The target is the bacterial nitroimidazole reductase NimA, of the pyridoxamine 5'-phosphate oxidase superfamily.

Target sequence: MRKDVTDDPAIVAEVLRAAEFMSLAVQDAQGLYCVPVNFACRDGVLFFHSAKKGRKIEALRRAEAAGTSVAFSAATDLKVKTGDKACQWGYTFRCVLGSGTVRELSDPAEARAGLGVIMAKYAGSDDFPYDEGILTKTAVLALRVGQATARLKLA

Starting minibinder sequence: GLSEAELEEAKAETRKDFREHAERNVEGGDEEVEERMEIVDKMLAKATNGESLAYVVRELQVAKFLITF

Backbone model:
């Protein structure tokens, strides 16, 4: 494993907490599909939401039904380092690469709990009103992390 | 408190803002936008004063977040 790479769950969780969104990669009948989503991590599970129609949700439902892994990556604190010489140029960042299995949360109580985890990250609170009509058009999904590594390139 | 005219103007502005956001972000095209606007119209119909409008606006802010990706 590279010196700046770790599988320490606490470090992985911290990078996922800091990252604004993740990219999901999933296989479907049309090939590889890679899409950004907002998400929040709790206890090794990545919660995110989607519309109930479109290629994204169809690809995720196919992956769930087949039991196939979905890959993800998330990065934060991306900066270009500069200098007078080319060897001084570089990038600093923190990122997570990982994979896991997805499940659509069909039970309304589970879906609402998952949205609460997401809202706690982005809004600082999970005490928000949800209109039932809007909820019926929103899929909530959970990705259970099977493996993940963090890379901390800080210099 | 809001006058009746001020309330209706605030509702119209809220409705316009949501529609513009939905048109840019909702997957599924015009039909999906219109289905959401029917829901939004029902939500706004519940607002009868400034306090109830503030509550509906909070619900709509969450709804806008849920359709951003």
């Amino acid at each position: 494993m590279r010196k700046d790479v770790t599988d320490d769950p606490a470090i992985v969780a911290e990078v996922l907490r800091a990252a604004e969104f993740m990219s999901l990669a999933v296989q479907d009948a049309q090939g590889l599909y890679c899409v950004p989503v907002n998400f929040a991590c709790r206890d090794g599970v990545l919660f995110f939401h989607s519309a109930k129609k479109g290629r994204k949700i169809e690809a995720l439902r196919r992956a769930e039904a087949a039991g196939t892994s979905v890959a993800f990556s998330a990065a934060t604190d991306l900066k270009v380092k500069t200098g007078d010489k080319a060897c001084q140029w570089g990038y600093t960042f923190r990122c997570v690469l990982g994979s896991g299995t997805v499940r659509e949360l069909s039970d309304p109580a589970e879906a609402r709990a998952g949205l609460g985890v997401i809202m706690a990250k982005y809004a600082g609170s999970d005490d928000f009103p949800y209109d039932e009509g809007i909820l019926t058009k929103t899929a909530v999904l959970a990705l259970r992390v099977g493996q993940a590594t963090a890379r901390l390139k800080l210099a | 408190g809001l006058s009746e005219a001020e309330l209706e103007e605030a509702k119209a502005e809220t409705r316009k803002d949501f529609r513009e956001h939905a048109e840019r972000n909702v997957e599924g095209g015009d039909e999906e936008v219109e289905e959401r606007m029917e829901i939004v119209d029902k939500m706004l119909a519940k607002a009868t004063n400034g306090e109830s409008l503030a509550y509906v606006v909070r619900e709509l802010q969450v709804a806008k977040f849920l359709i951003t990706f």

None of these binders has been made or assayed, so every structure and every effect on binding is a prediction.

The first mutant of the binder is E32D+F65L. In the starting design, E32 on helix 2 forms salt bridges with target K53 and K137, while F65 on helix 3 rests against target I118, M119 and Y122. The pair comes out behind in the prediction, and the start remains the incumbent, the best design so far. The mutant has no reliable modelled position on the target. Both side chains get shorter and may fall short of their partners, but their effects cannot be separated.

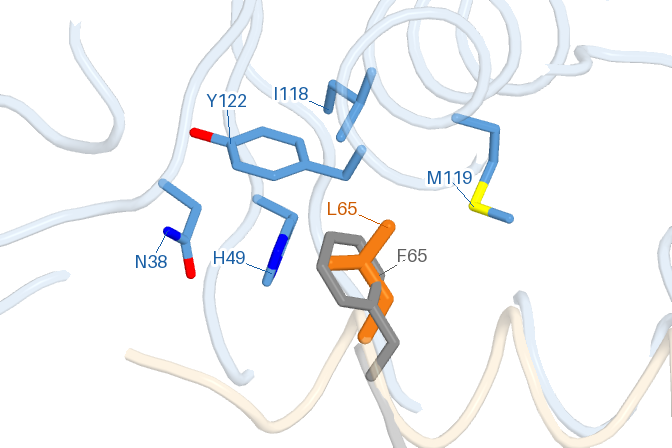
Binder F65L beside target I118, M119 and Y122, with the old side chain in gray, the new one in orange and target residues in blue. Here and below, any dashes link polar atoms that lie close in one sampled model; the text goes by what most predictions agree on, which may be fewer bonds.

F69Q changes the binder's C-terminal residue, whose ring lies against target P36, V37 and N38. It is predicted to be harmless but no help, and is not kept. The glutamine contacts target V37, N38 and H49 and hydrogen bonds to the backbone of N38 and H49, while its own backbone bonds to target A51 and K56. These polar contacts may roughly repay the loss of the ring.

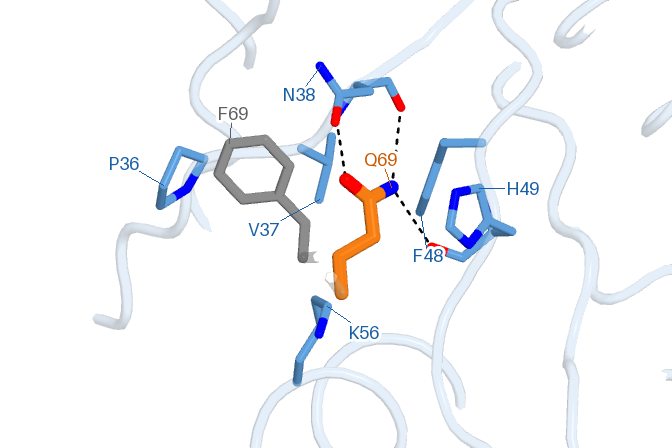
Binder F69Q with target P36, V37, N38, H49 and K56.

E32K reverses the charge of the binder glutamate that pairs with target K53 and K137. The result is a predicted loss. No trustworthy complex emerges, but a lysine placed between two target lysines would probably be repelled.

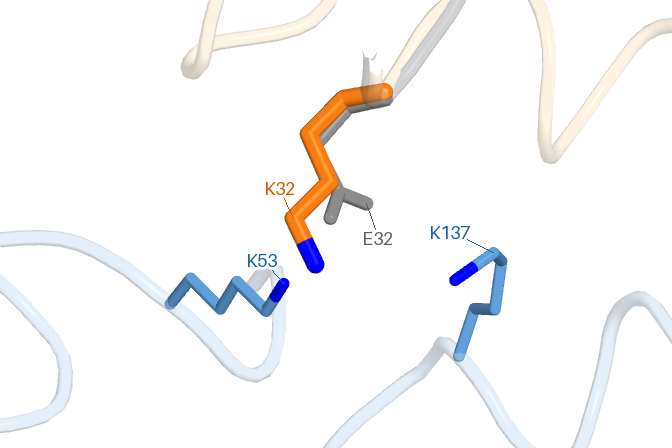
Binder E32K, laid onto the incumbent's pose, with target K53 and K137.

R36Y+E59Q alters two binder residues that sit near like charges. R36 on helix 2 leans on target K137, and E59 on helix 3 touches target P129 close to D131. This mutant is predicted to bind more tightly and becomes the incumbent. Y36 lies against target I134 and K137, and Q59 keeps the contact with P129. Relief of repulsion and added nonpolar packing are both plausible causes. Binder E32 loses its salt bridges along the way, so they appear dispensable.

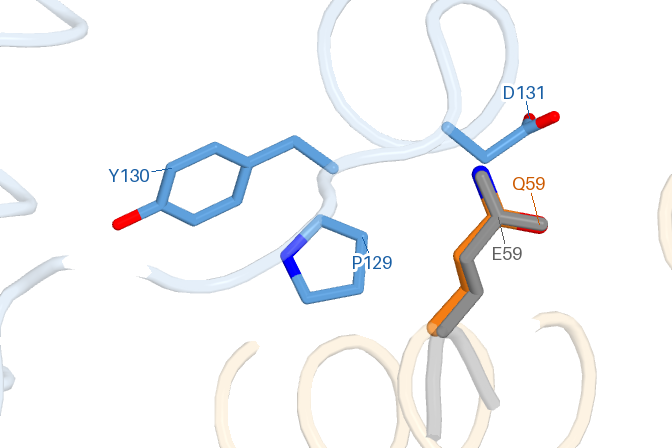
Binder E59Q with target P129, Y130 and D131.

In E32D+I39Y, the binder's E32 now only grazes target K137, whereas I39 on helix 2 sits against target G133, I134 and K137. The mutant scores below the incumbent. D32 forms a salt bridge with target K53, and Y39 hydrogen bonds to target D131 but lets go of K137. Binder Q59 also trades its packing on target P129 for a hydrogen bond to that residue's backbone. The new polar contacts may not compensate for a poorer fit against the target helix.

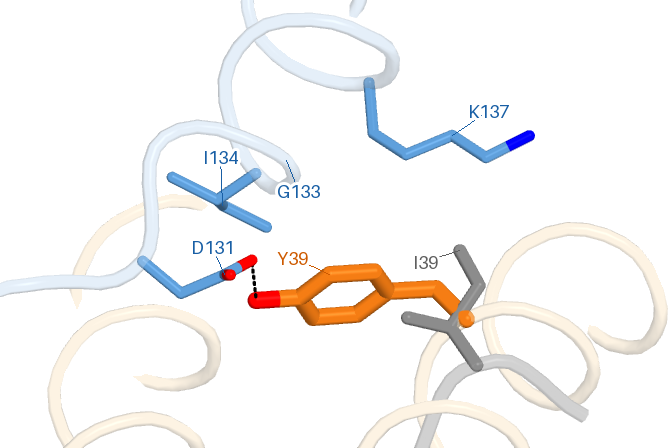
Binder I39Y with target D131, G133, I134 and K137.

F69Q comes up again, on an incumbent whose F69 only brushes target A51 and K56. The prediction is essentially unchanged, and phenylalanine stays. Q69 settles against target V37, N38 and H49 with a hydrogen bond to N38, while binder F65 loses its contact with N38, which may make this an even trade.

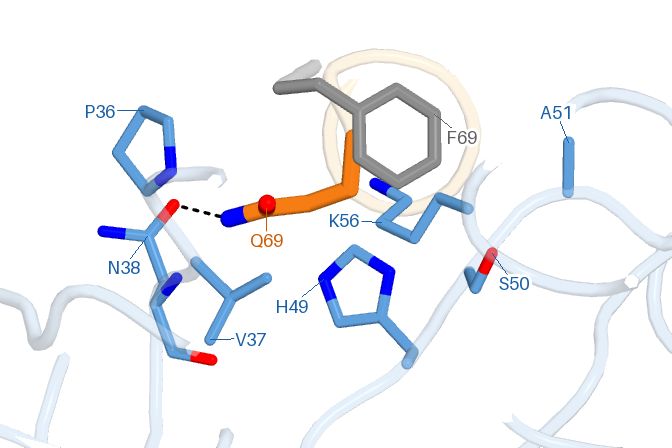
Binder F69Q with target V37, N38, H49, A51 and K56.

E32M+F65L replaces the binder glutamate at the edge of target K137 and the ring that contacts target N38, I118, M119 and Y122. Together they are predicted to be harmful. M32 reaches target K53, but L65 retains only M119. Leucine seems too small to span this largely hydrophobic patch, although E32M may share the blame.

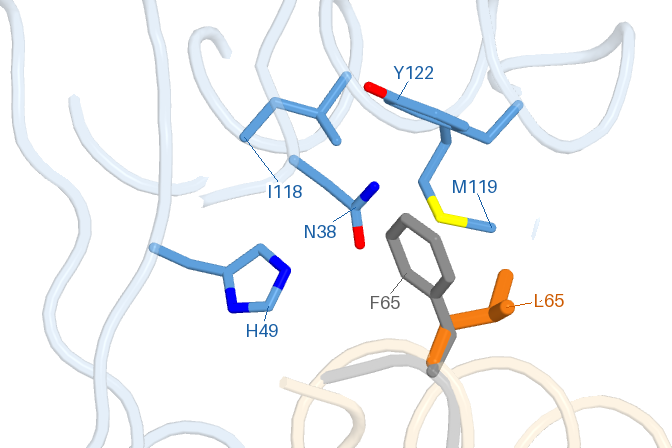
Binder F65L with target N38, I118, M119 and Y122.

I39F+Y55W enlarges two binder residues: I39, which meets target G133, I134 and K137, and Y55 on helix 3, which covers target P129. The predicted loss is large. The binder can no longer be placed with confidence, so there are no new contacts to read. Bigger rings may crowd a closely fitted surface, at either position or both.

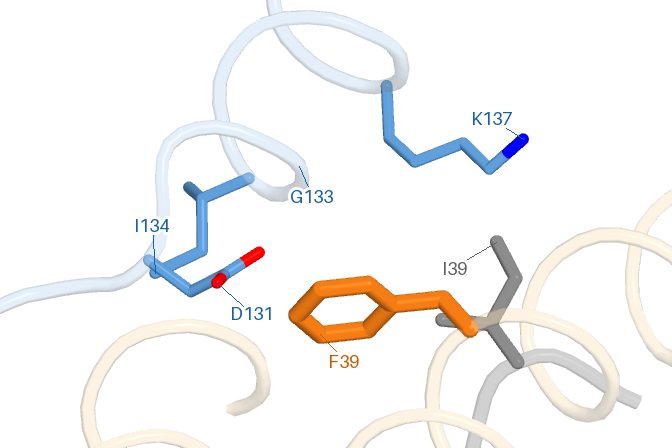
Binder I39F with target G133, I134 and K137.

I39M+Y55K puts flexible chains at the same two binder positions, in place of the isoleucine on the target helix and the tyrosine on target P129. It scores far below the incumbent, again without a dependable bound structure. Methionine lacks isoleucine's compact, branched shape, and lysine lacks the flat aromatic face that suits a proline, so either could be responsible.

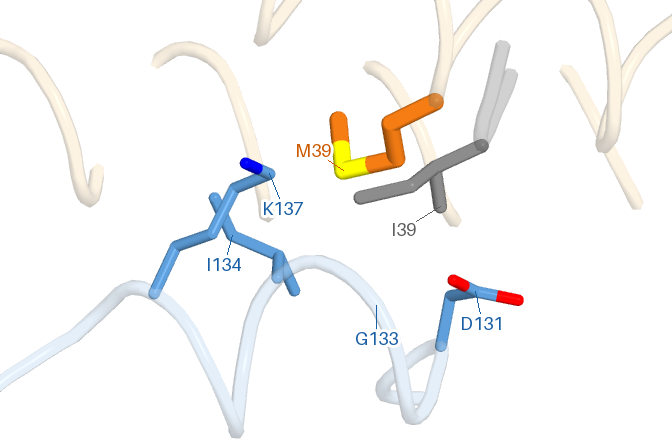
Binder I39M with target G133, I134 and K137.

Q59E+F69Q restores the original glutamate where binder Q59 touches target P129, and replaces the terminal ring that skims target A51 and K56. The mutant comes out level with the incumbent and is not adopted. E59 still contacts target P129 and is again near the like charge of D131. Q69 hydrogen bonds with target N38, H49 and K56, while binder F65 loses N38. Since F69Q alone is neutral on this incumbent, the charge at position 59 seems to matter little, which points to R36Y as the likelier source of the earlier gain.

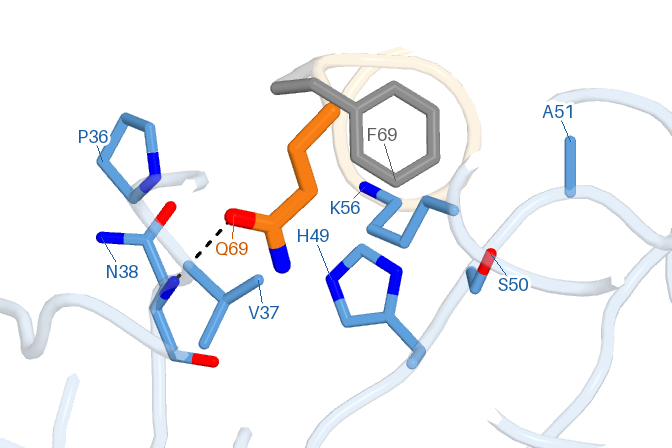
Binder F69Q with target V37, N38, H49 and K56.

E35Y+F69Y changes binder E35 on helix 2, which forms a salt bridge with target K137, and adds a hydroxyl to the ring near target A51 and K56. It is predicted to bind much more weakly. The modelled complex is too uncertain to show why. Removing the acidic partner of target K137 is a reasonable suspect, but neither tyrosine is tried alone.

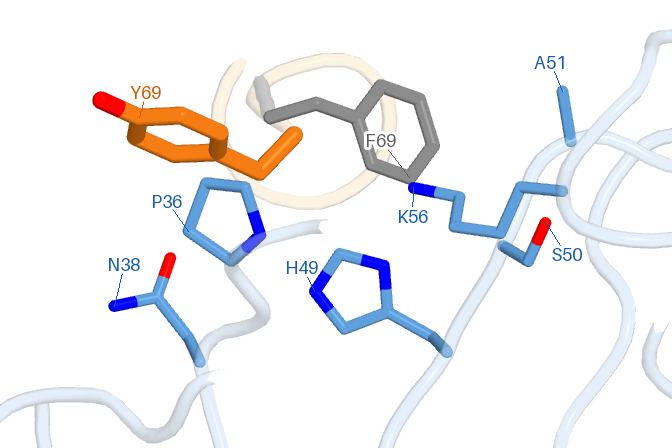
Binder F69Y with target N38, H49, A51 and K56.

T14L lies on binder helix 1, where the threonine makes no consistent contact with the target. It comes out ahead in the prediction and is carried forward with R36Y+E59Q. L14 has no lasting target contact either, though binder M43 now reaches target I134. The contacts say little about the cause. Leucine favors helices more than threonine does and may steady the binder's own fold.

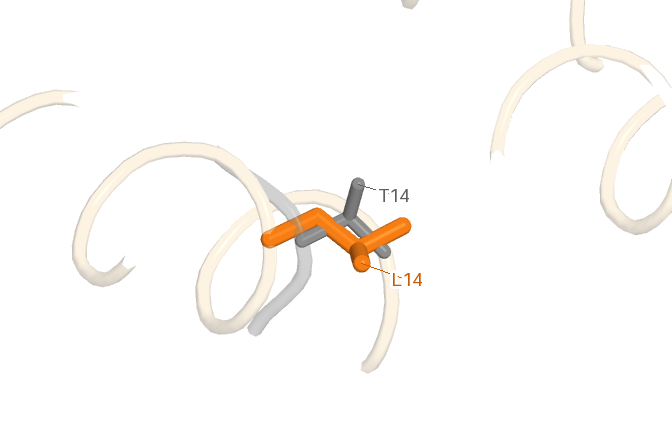
Binder T14L, with no target residue close enough to be drawn.

V62M lengthens a residue on binder helix 3 that nestles against target F128 and Y130. This substitution scores below the incumbent. M62 keeps those partners and adds target L115 and M119, and binder Q59 gains a hydrogen bond to the backbone of target Y130. The added contacts do not explain the loss. Perhaps the longer chain is cramped, or costs more to hold still than valine.

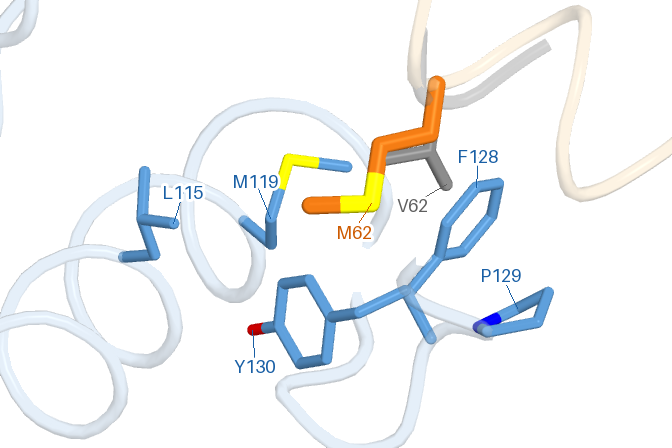
Binder V62M with target L115, M119, F128 and Y130.

E4G removes a side chain near the start of binder helix 1 that has no regular partner on the target. The prediction hardly moves, and the incumbent stands. Glycine makes no steady contact either, and any loosening of the helix this near its end is apparently tolerated.

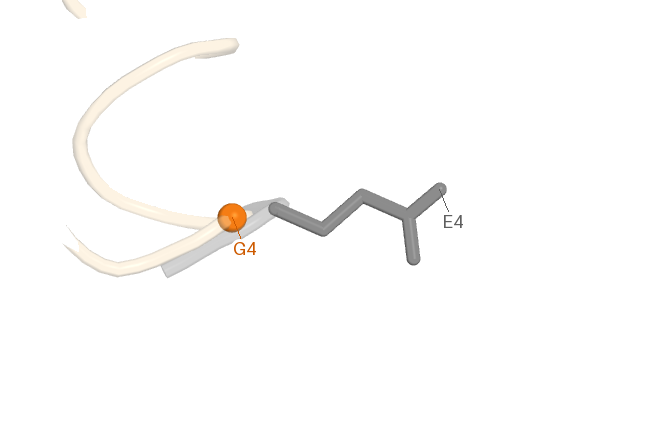
Binder E4G, with no target residue near enough to show.

A63E puts an acid on binder helix 3, where alanine's methyl group meets target I134. The mutant falls far behind in the prediction. E63 still touches I134, but binder M43 no longer does, and binder K46 gains a salt bridge with target D131. The likely trouble is a larger, charged group in a tight nonpolar spot, where it would shed water and disturb its neighbors.

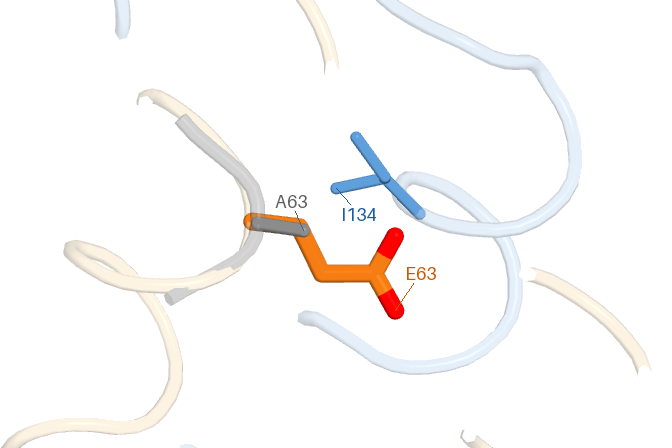
Binder A63E with target I134.

I39V+R58L trims the binder isoleucine facing target G133, I134 and K137, and replaces R58 on helix 3, which touches target P129 and hydrogen bonds to the backbone of target D127. The outcome is a predicted loss. V39 keeps the same neighbors and L58 stays on P129, but the hydrogen bond is gone, and a new salt bridge from binder K46 to target D131 does not rescue the mutant. The missing bond is the more visible cost, though valine may also fill its site less well.

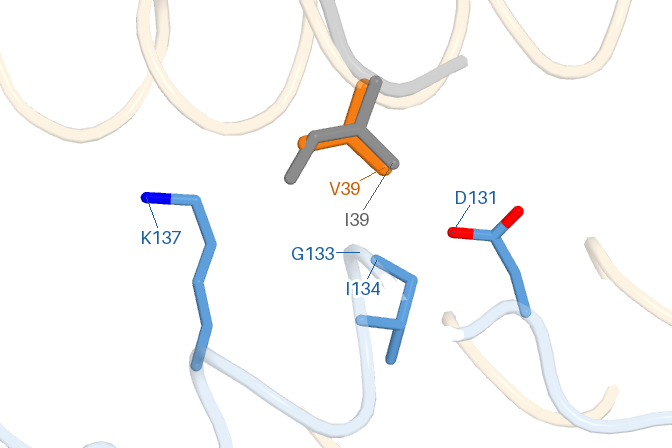
Binder I39V with target G133, I134 and K137.

K46I+F65I places isoleucines at binder K46 on helix 2, in slight contact with target D131, and at F65, which lies on target N38, I118, M119 and Y122. The pair is predicted to be very harmful and yields no credible binding position. Loss of the ring would be a cause consistent with the mutants carrying F65L, but K46I may contribute.

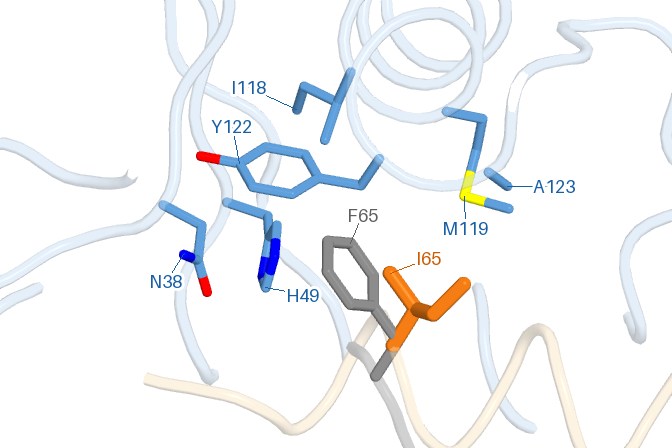
Binder F65I with target N38, I118, M119 and Y122.

E27R+F69Q combines a loop substitution with the terminal one. Binder E27 lightly touches target Y33, K53, G54 and R55, while F69 now rests on target P36 and N38 and bonds through its backbone to K56. The mutant scores above the incumbent and replaces it. R27 makes no steady target contact. Q69 lies against target V37, N38 and H49, hydrogen bonds to the backbone of N38 and H49, and keeps the bond to K56. Elsewhere, binder R58 exchanges its bond to the backbone of target D127 for a salt bridge with that residue, and binder V62 reaches target M119. Glutamine's amide suits exposed backbone, yet F69Q is neutral on earlier incumbents, so the gain may depend on E27R, on the pairing, or on the presence of L14.

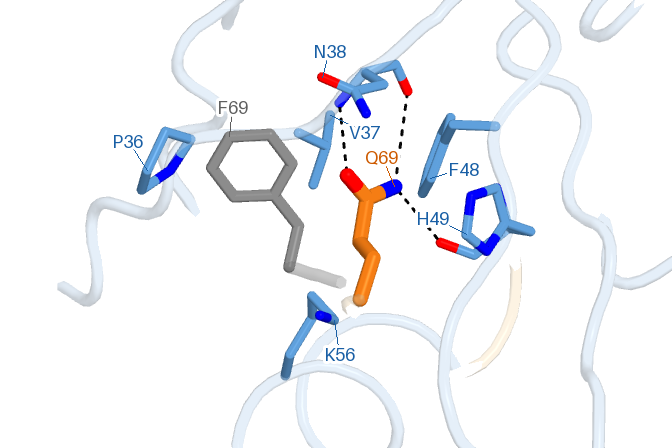
Binder F69Q with target P36, V37, N38, H49 and K56.

F65L+Q69H changes the binder ring now seated on target H49, I118, M119 and Y122, along with the glutamine bonded to target N38, H49 and K56. A large predicted loss follows. L65 holds only target M119, and H69 merely grazes target A51, although binder L66 picks up target L115 and I134. Giving up both the aromatic packing and the terminal hydrogen bonds probably leaves this end of the binder poorly anchored.

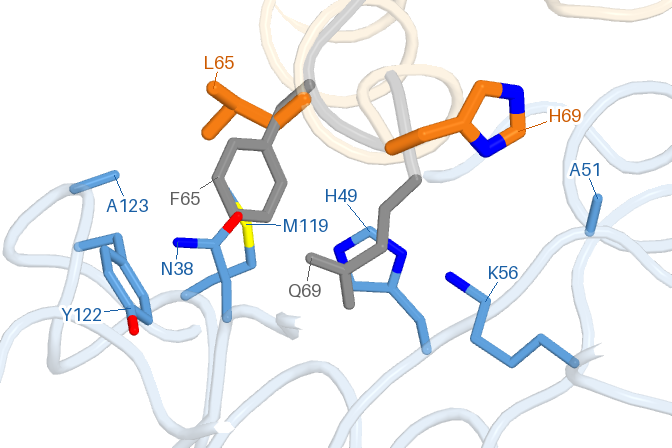
Binder F65L+Q69H with target N38, H49, A51, K56, M119 and Y122.

The best design overall carries T14L+E27R+R36Y+E59Q+F69Q. It comes out far ahead of the start in the prediction, and its interface is modelled with confidence.

Final minibinder sequence: GLSEAELEEAKAELRKDFREHAERNVRGGDEEVEEYMEIVDKMLAKATNGESLAYVVRQLQVAKFLITQ

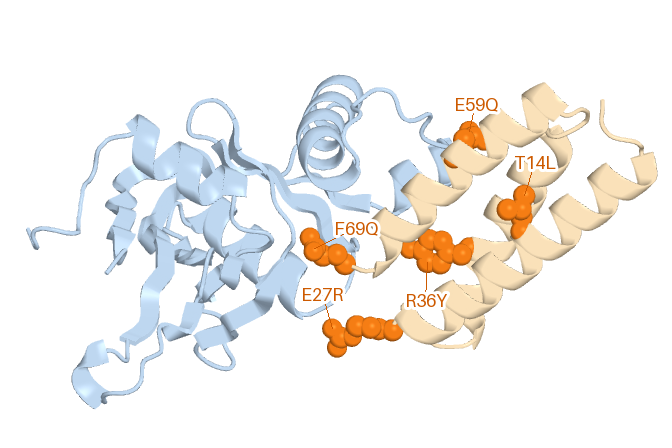
The whole final complex, with the target in pale blue, the binder in pale orange and the side chains that differ from the start as orange spheres.

The predictions favor a binder that presents a closely fitted, mostly nonpolar face on helices 2 and 3. Against the target helix bearing G133, I134 and K137, that means tyrosine at binder position 36, isoleucine at 39 and a small alanine at 63, with M43 alongside and an acid at 35 to pair with target K137. Along the target loop from D127 to Y130, the favored binder residues are Y55 on the proline, R58 at the aspartate and a compact valine at 62. Binder F65 covers target I118, M119 and Y122, and every mutant that replaces it falls behind, though always with a second substitution present. Binder L66 and Q69 supply hydrogen bonds around target H49 and N38, with phenylalanine about as good at 69 in the direct comparisons. Away from the interface, leucine at binder position 14 is predicted to help.

The clearest things to avoid in the binder, each predicted to be harmful alone, are a lysine at 32 near the target's lysines, a longer chain such as methionine at 62 and a glutamate at 63. Paired substitutions also argue for leaving E35, I39, Y55, R58 and F65 in place. Extra contacts are a poor guide on this target, because several mutants gain a salt bridge or a hydrogen bond and are still predicted to bind more weakly.